# Editing a minibinder against a DUF1488 family protein

How can a binder cover exposed aromatic rings when charged side chains lie right beside them? Rings generally suit nonpolar neighbors, while charges need water or a polar partner. This site, on a DUF1488 family protein from the Rhizobium/Agrobacterium group, presents both.

Target sequence: MPLKLKSGFMTSDGDEGRLLMDSGTGDQVVLVTHDALETIANPPRADEFRLQEYVDLFSQIASDKFDRKEFDAVGHIRVTSEDIRTFRSLHAR

Starting minibinder, 79 residues: SLENEIKLRLFFRKSIQEIKNEIENQEELEEFLEELGKELQELIKDWSEEEKANARRKFKKFVEIYREDLPYILEERAQ

In silico complex, binder last:
């Protein structure tokens, strides 16, 4: 089930992206890690514009994790640099 | 306000997509950024001074970032 973006912003530390997404049955928090933001494109940086620029790719990864029920202990979905590499490997083949 | 934050995010998101898809060189980027500055001033004209200051600070950062990013964007587009 594809998650639908409601809002997105950087955390107060500026380290991670936070997306609030609609699952159809409630809100789902998605956290995009610093490393994911730095590694998804060149030059390496993690900021609100990098988050906005790649929000569709982060949303696809989060939707896949939602379908696989990959949540952390508090019920959030995390998008990491490993997830970026895996997603790109699968779609390059 | 929440409404103004949403408008500002949409303004930047649209601007990023234009740069990624349409801008061909640094000269075009500078012309686009100049026009964006005018659009931003119109967007925020009735906002509080705190909201205006925040929007202007983010725009300054946006300009600095995309001046540096453009060569990478053009390289990626050529793929």
């Amino acid at each position: 089930m594809p998650l639908k973006l409601k809002s997105g912003f950087m955390t107060s530390d500026g380290d991670e992206g936070r997306l609030l997404m609609d699952s159809g049955t409630g809100d789902q928090v998605v956290l995009v890690t610093h490393d994911a933001l730095e590694t998804i494109a060149n030059p390496p940086r993690a900021d609100e514009f990098r988050l906005q620029e790649y929000v569709d790719l982060f949303s696809q990864i989060a939707s896949d994790k939602f379908d696989r029920k990959e949540f952390d202990a508090v019920g959030h979905i995390r998008v990491t640099s490993e997830d970026i590499r895996t997603f790109r490997s699968l779609h390059a083949r | 306000s929440l409404e103004n934050e949403i408008k500002l995010r949409l303004f930047f998101r649209k601007s990023i997509q234009e740069i990624k898809n349409e801008i061909e060189n640094q000269e075009e980027l500078e012309e686009f950024l100049e026009e964006l500055g005018k659009e931003l001033q119109e967007l925020i004209k009735d906002w509080s001074e705190e909201e205006k200051a925040n929007a202007r600070r983010k725009f300054k950062k946006f300009v600095e970032i995309y001046r540096e990013d453009l060569p990478y964007i053009l390289e990626e587009r050529a793929q």

All structures and binding effects here are computed predictions, not experimental measurements. Each round edits the best design so far, and residues belong to the binder unless assigned to the target.

## F12W/L40F

What do larger side chains do in F12W/L40F, on helices 1 and 2? The pair ranks better and is carried forward. W12 rests against target F49, as F12 does, and adds a hydrogen bond to target E48, which phenylalanine's ring cannot donate. R9 also gains a hydrogen bond to the backbone of target G8. Position 40 has no consistent target contact, so W12 is the likelier contributor, though neither edit is tested alone.

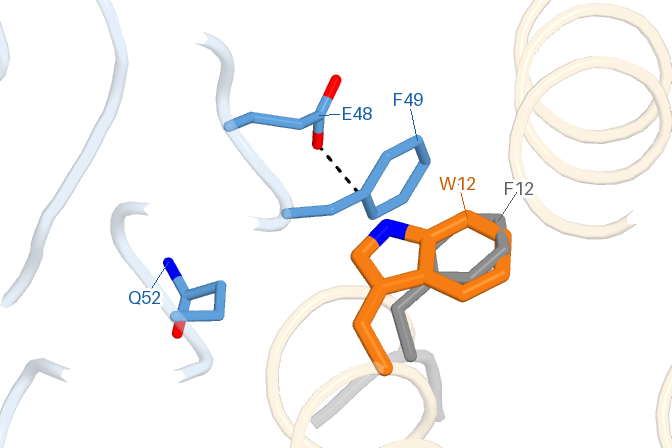
F12W beside target E48, F49 and Q52, with the old side chain gray, the new one orange and target residues blue. Here and below, any dashes link polar atoms that lie close in one sampled model; the discussion ignores those that don't recur across predictions.

## I65K

How does a positive charge fare on helix 3, in I65K? It ranks far worse, and I65 stays. Both side chains touch target R45 and F49, and lysine even forms a salt bridge with target E53. However, its charge sits near target R45 and R50, where repulsion probably outweighs that attraction.

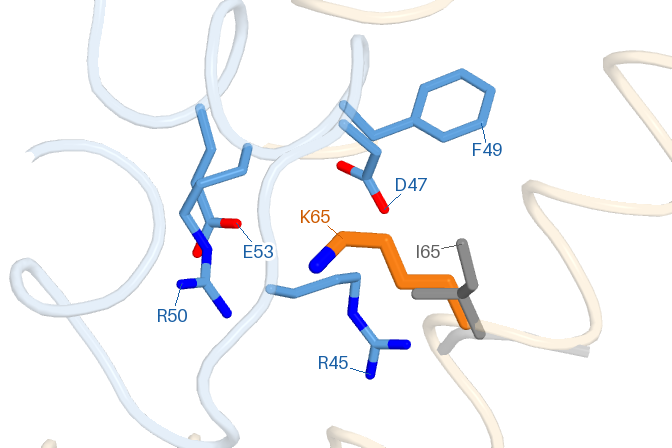
I65K among target R45, D47, F49, R50 and E53.

## D69Y

What if D69Y trades an acid for a ring on helix 3? The ranking hardly moves, so D69 remains. Tyrosine gives up contact with target P43 and a salt bridge with target R45, but replaces a close approach of like charges at target E53 with a hydrogen bond. These effects may cancel.

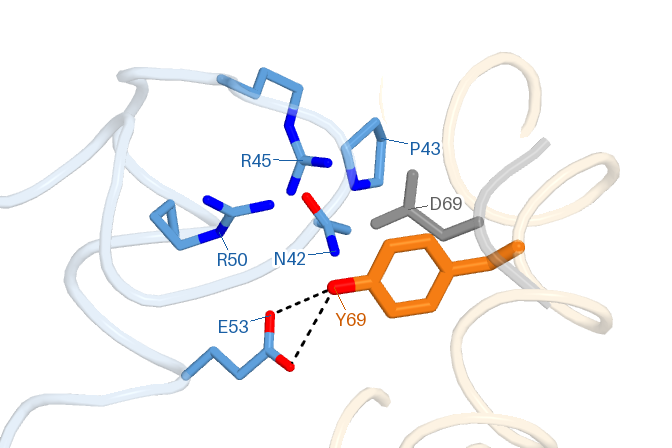
D69Y with target N42, P43, R45, R50 and E53.

## R13M

What happens when R13M removes a charge from helix 1? The calculation disfavors it, and it is dropped. Arginine lies against target Q52 and V55, whereas methionine meets only the glutamine. Losing the valine contact may explain the result.

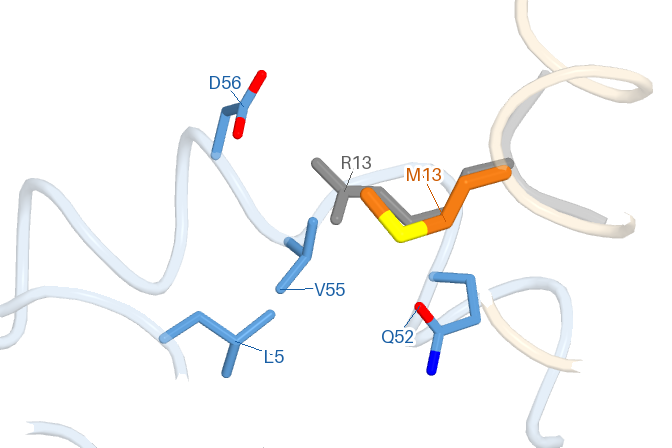
R13M near target L5, Q52, V55 and D56.

## Y72M

How does a flexible chain compare with a ring in Y72M, on helix 3? It is a predicted loss, so Y72 stays. Both residues touch the target's loop at N42 and P43. Hydrogen bonds shift elsewhere: some appear, while those from W12 to target E48 and Y66 to target E53 are among those lost. The flat ring may seat the binder better against the proline.

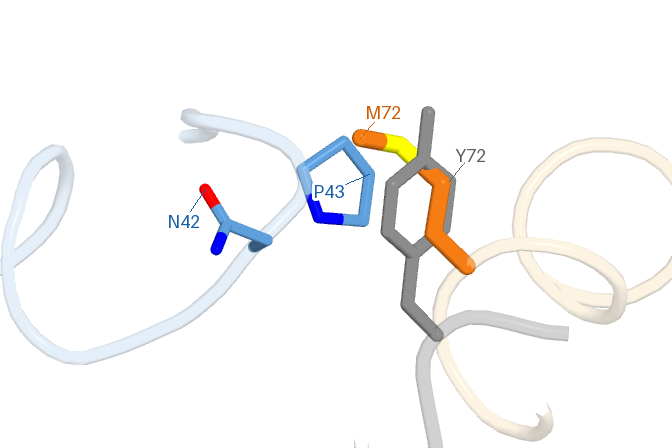
Y72M beside target N42 and P43.

## K58R

Does the kind of positive charge matter in K58R, on helix 3? The edit is predicted to strengthen binding and is kept. Arginine preserves the salt bridge with target E48, though not lysine's packing against it. Elsewhere, Y66 meets target F49, and Q17 and E76 gain hydrogen bonds to the target's E53 backbone and Y54, respectively. Arginine's broader charged group may allow a better overall fit.

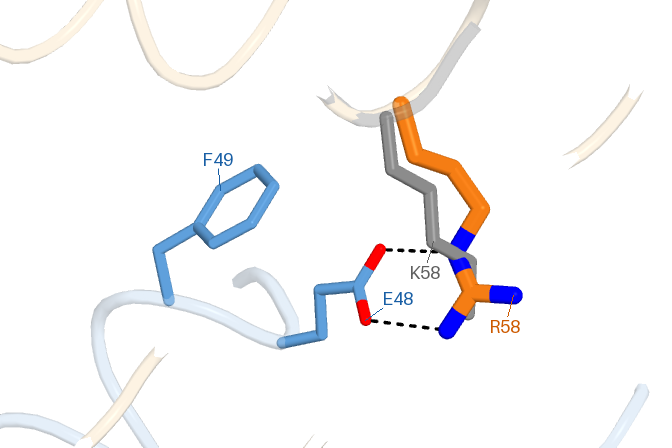
K58R with target E48 and F49.

## R13I

What does a branched side chain do on helix 1, in R13I? This variant ranks worse and is set aside. Arginine hydrogen-bonds to target Q52 and reaches target V55, while isoleucine only leans on the glutamine. As with methionine, the missing valine contact is a plausible cause.

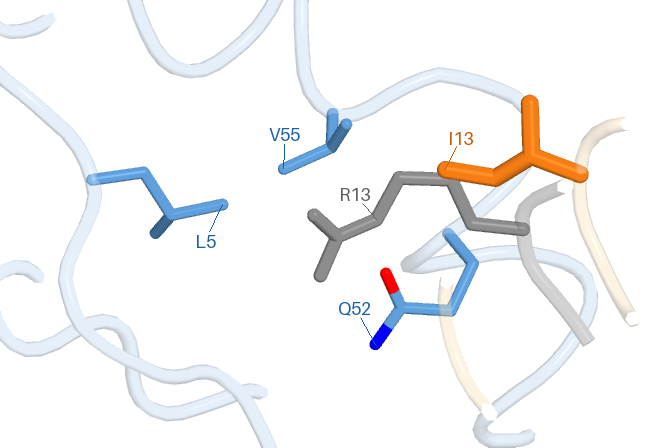
R13I near target L5, Q52 and V55.

## R9Q

What follows when R9Q puts a neutral amide on helix 1? The result is a predicted gain, and Q9 is carried forward. Arginine lies against target F9; glutamine instead touches target Q52 and hydrogen-bonds to the backbone of target G8, while E5 takes up contact with target F9. The shorter polar chain seems well matched to the target's strand.

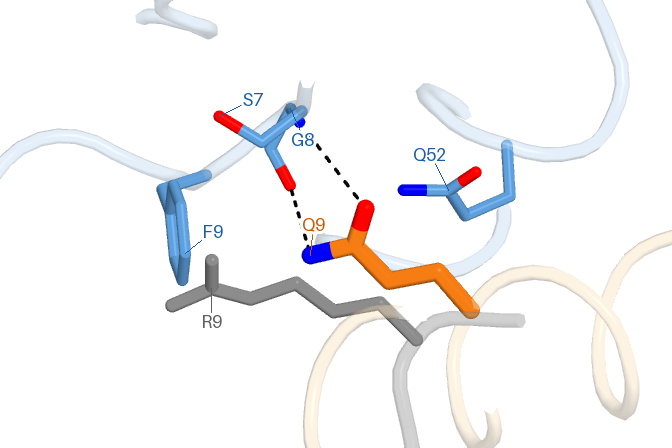
R9Q with target S7, G8, F9 and Q52.

## E34K

Does reversing a charge on helix 2 with E34K matter? The design ranks about the same, and E34 stays. Neither side chain engages the target consistently, which probably explains why.

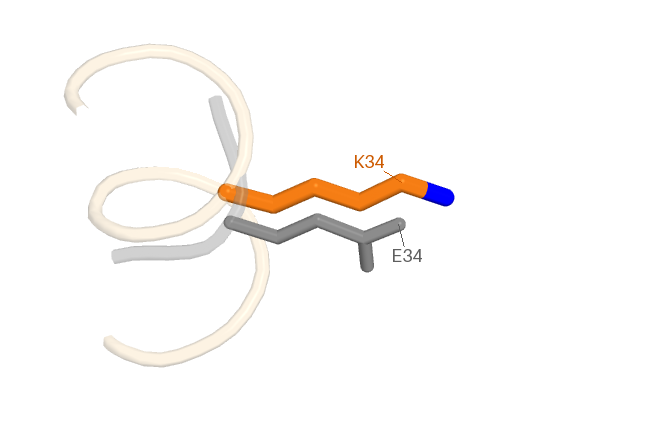
E34K, with no target residue close enough to draw.

## E5Y

How does E5Y, a new ring early in helix 1, fare? Predicted binding is essentially unchanged, so E5 remains. Tyrosine keeps contact with target F9 and removes a negative charge near target E48. Meanwhile, Q9 switches its hydrogen bond from target G8 to target E48, possibly offsetting any benefit.

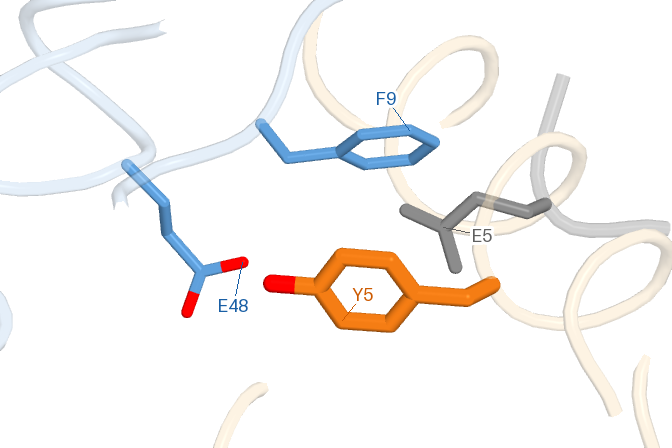
E5Y beside target F9 and E48.

## I16K

What does a charge in the middle of helix 1 do, in I16K? It is predicted to weaken binding greatly and is discarded. Isoleucine spans target F49 and E53. Lysine forms a salt bridge with that glutamate but leaves the ring, and Y66 loses its hydrogen bond to target E53. The new charge pair apparently cannot replace nonpolar cover for the ring.

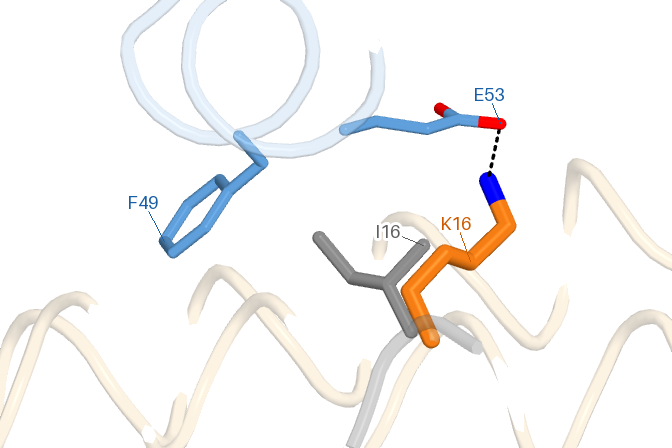
I16K with target F49 and E53.

## Q26R

What about Q26R, which adds a charge to helix 2? The calculation shows no real preference, and Q26 is retained. Neither residue has a lasting partner on the target.

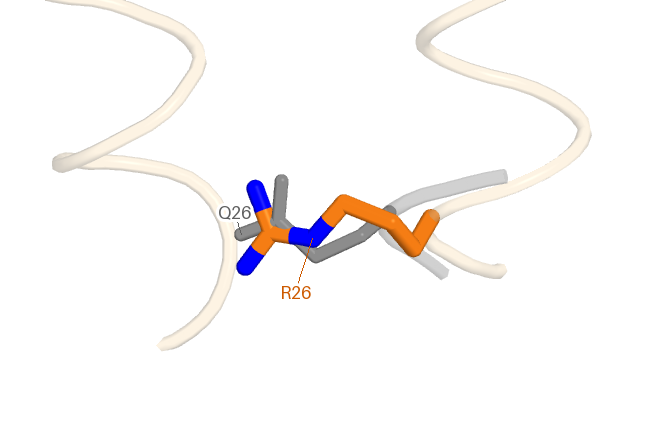
Q26R, with no target residue near enough to show.

## E50A

Does trimming an acid from helix 3 with E50A change anything? The ranking holds level, so E50 stays. Glutamate and alanine alike make no stable contact with the target.

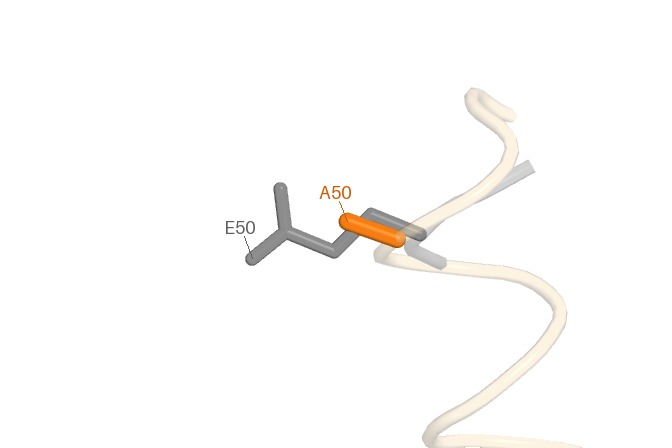
E50A, with no target residue within drawing range.

## I16H/E76L

How does I16H/E76L, on helices 1 and 3, compare? The pair is disfavored by the calculation and dropped. H16 touches target E53 but loses target F49, and K20 loses its salt bridge with target E53. Position 76 only grazes target Y54 with either residue. The resemblance to I16K points toward H16, although this round cannot separate the edits.

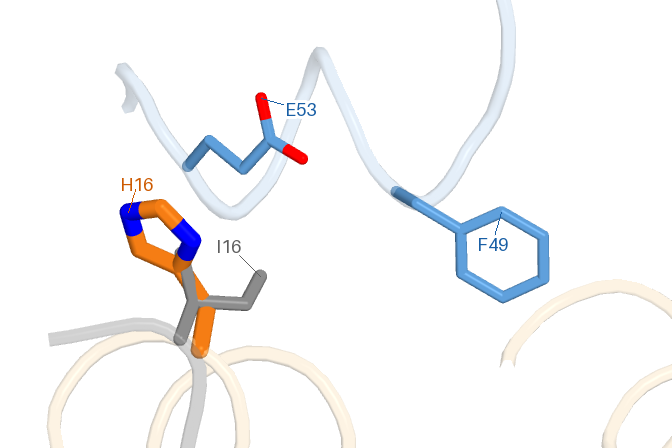
I16H beside target F49 and E53.

## R13I/E18V/E31A/I65V

What comes of editing all three helices with R13I/E18V/E31A/I65V? The combination ranks better and is adopted. I13 lacks arginine's hydrogen bond to target Q52, but this time touches both target Q52 and V55. V65 keeps contact with target R45 while losing target F49, and positions 18 and 31 have no regular target partners before or after. Helix 1 also gains contacts, from L2 to target F9 and from I6 and Q9 to target S7.

R13I alone ranks worse in an earlier design, so its effect may depend on the surrounding sequence. No single edit can take the credit here.

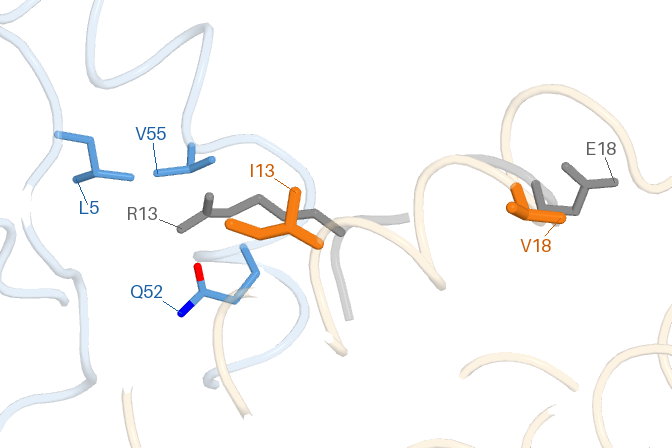
R13I and E18V, with target L5, Q52 and V55.

## K61M/Y66H

What happens on helix 3 with K61M/Y66H? The predicted loss is large, and neither edit is kept. Both positions still touch target F49, but H66 lacks tyrosine's hydrogen bond to target E53, and I16 loses contact with target Q52. Histidine may be too short to reach the acid, though removing the charge of K61 could also contribute.

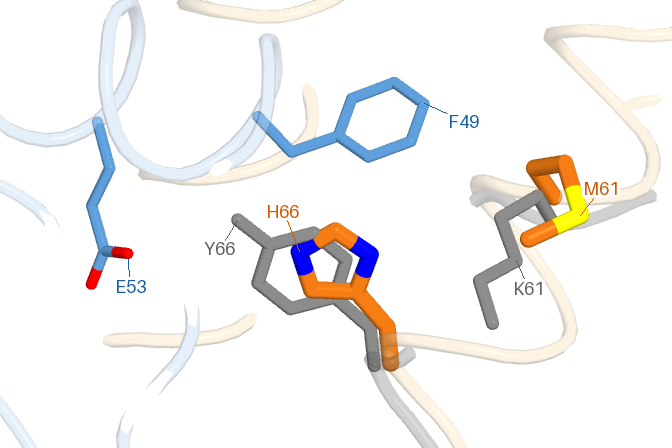
K61M and Y66H, with target F49 and E53.

## What this target wants from a binder

The best design overall carries R9Q/F12W/R13I/E18V/E31A/L40F/K58R/I65V. It ranks far better than the start, and its interface is predicted with confidence.

Final sequence: SLENEIKLQLFWIKSIQVIKNEIENQEELEAFLEELGKEFQELIKDWSEEEKANARRRFKKFVEVYREDLPYILEERAQ

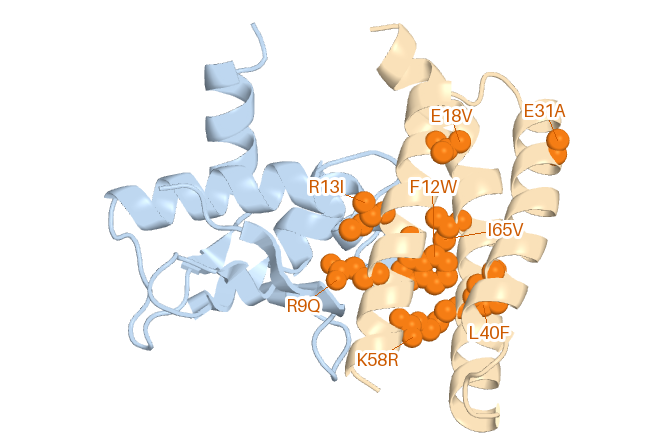
The final complex, with the target pale blue, the binder pale orange and side chains that differ from the start as orange spheres.

The predictions favor an interface built from helices 1 and 3, with W12, I16, K61, F62 and Y66 surrounding target F49. Position 16 does best with a nonpolar side chain. At 12 and 66, the favored designs have rings that also donate hydrogen bonds, to target E48 and E53 respectively.

Around this center, the predictions favor arginine at 58 for target E48, glutamine at 9 for the target's G8 backbone, tyrosine over methionine at 72, and a side chain at 13 that reaches target V55. Salt bridges from K20 to target E53 and D69 to target R45 line the rim, although tyrosine serves about as well at 69. Position 65 accommodates isoleucine or, in combination with other edits, valine.

The calculation argues strongly against lysine at 16 or 65, even when it forms a salt bridge, and against K61M/Y66H together. Charge edits away from the interface, at 26, 34 and 50, make little predicted difference.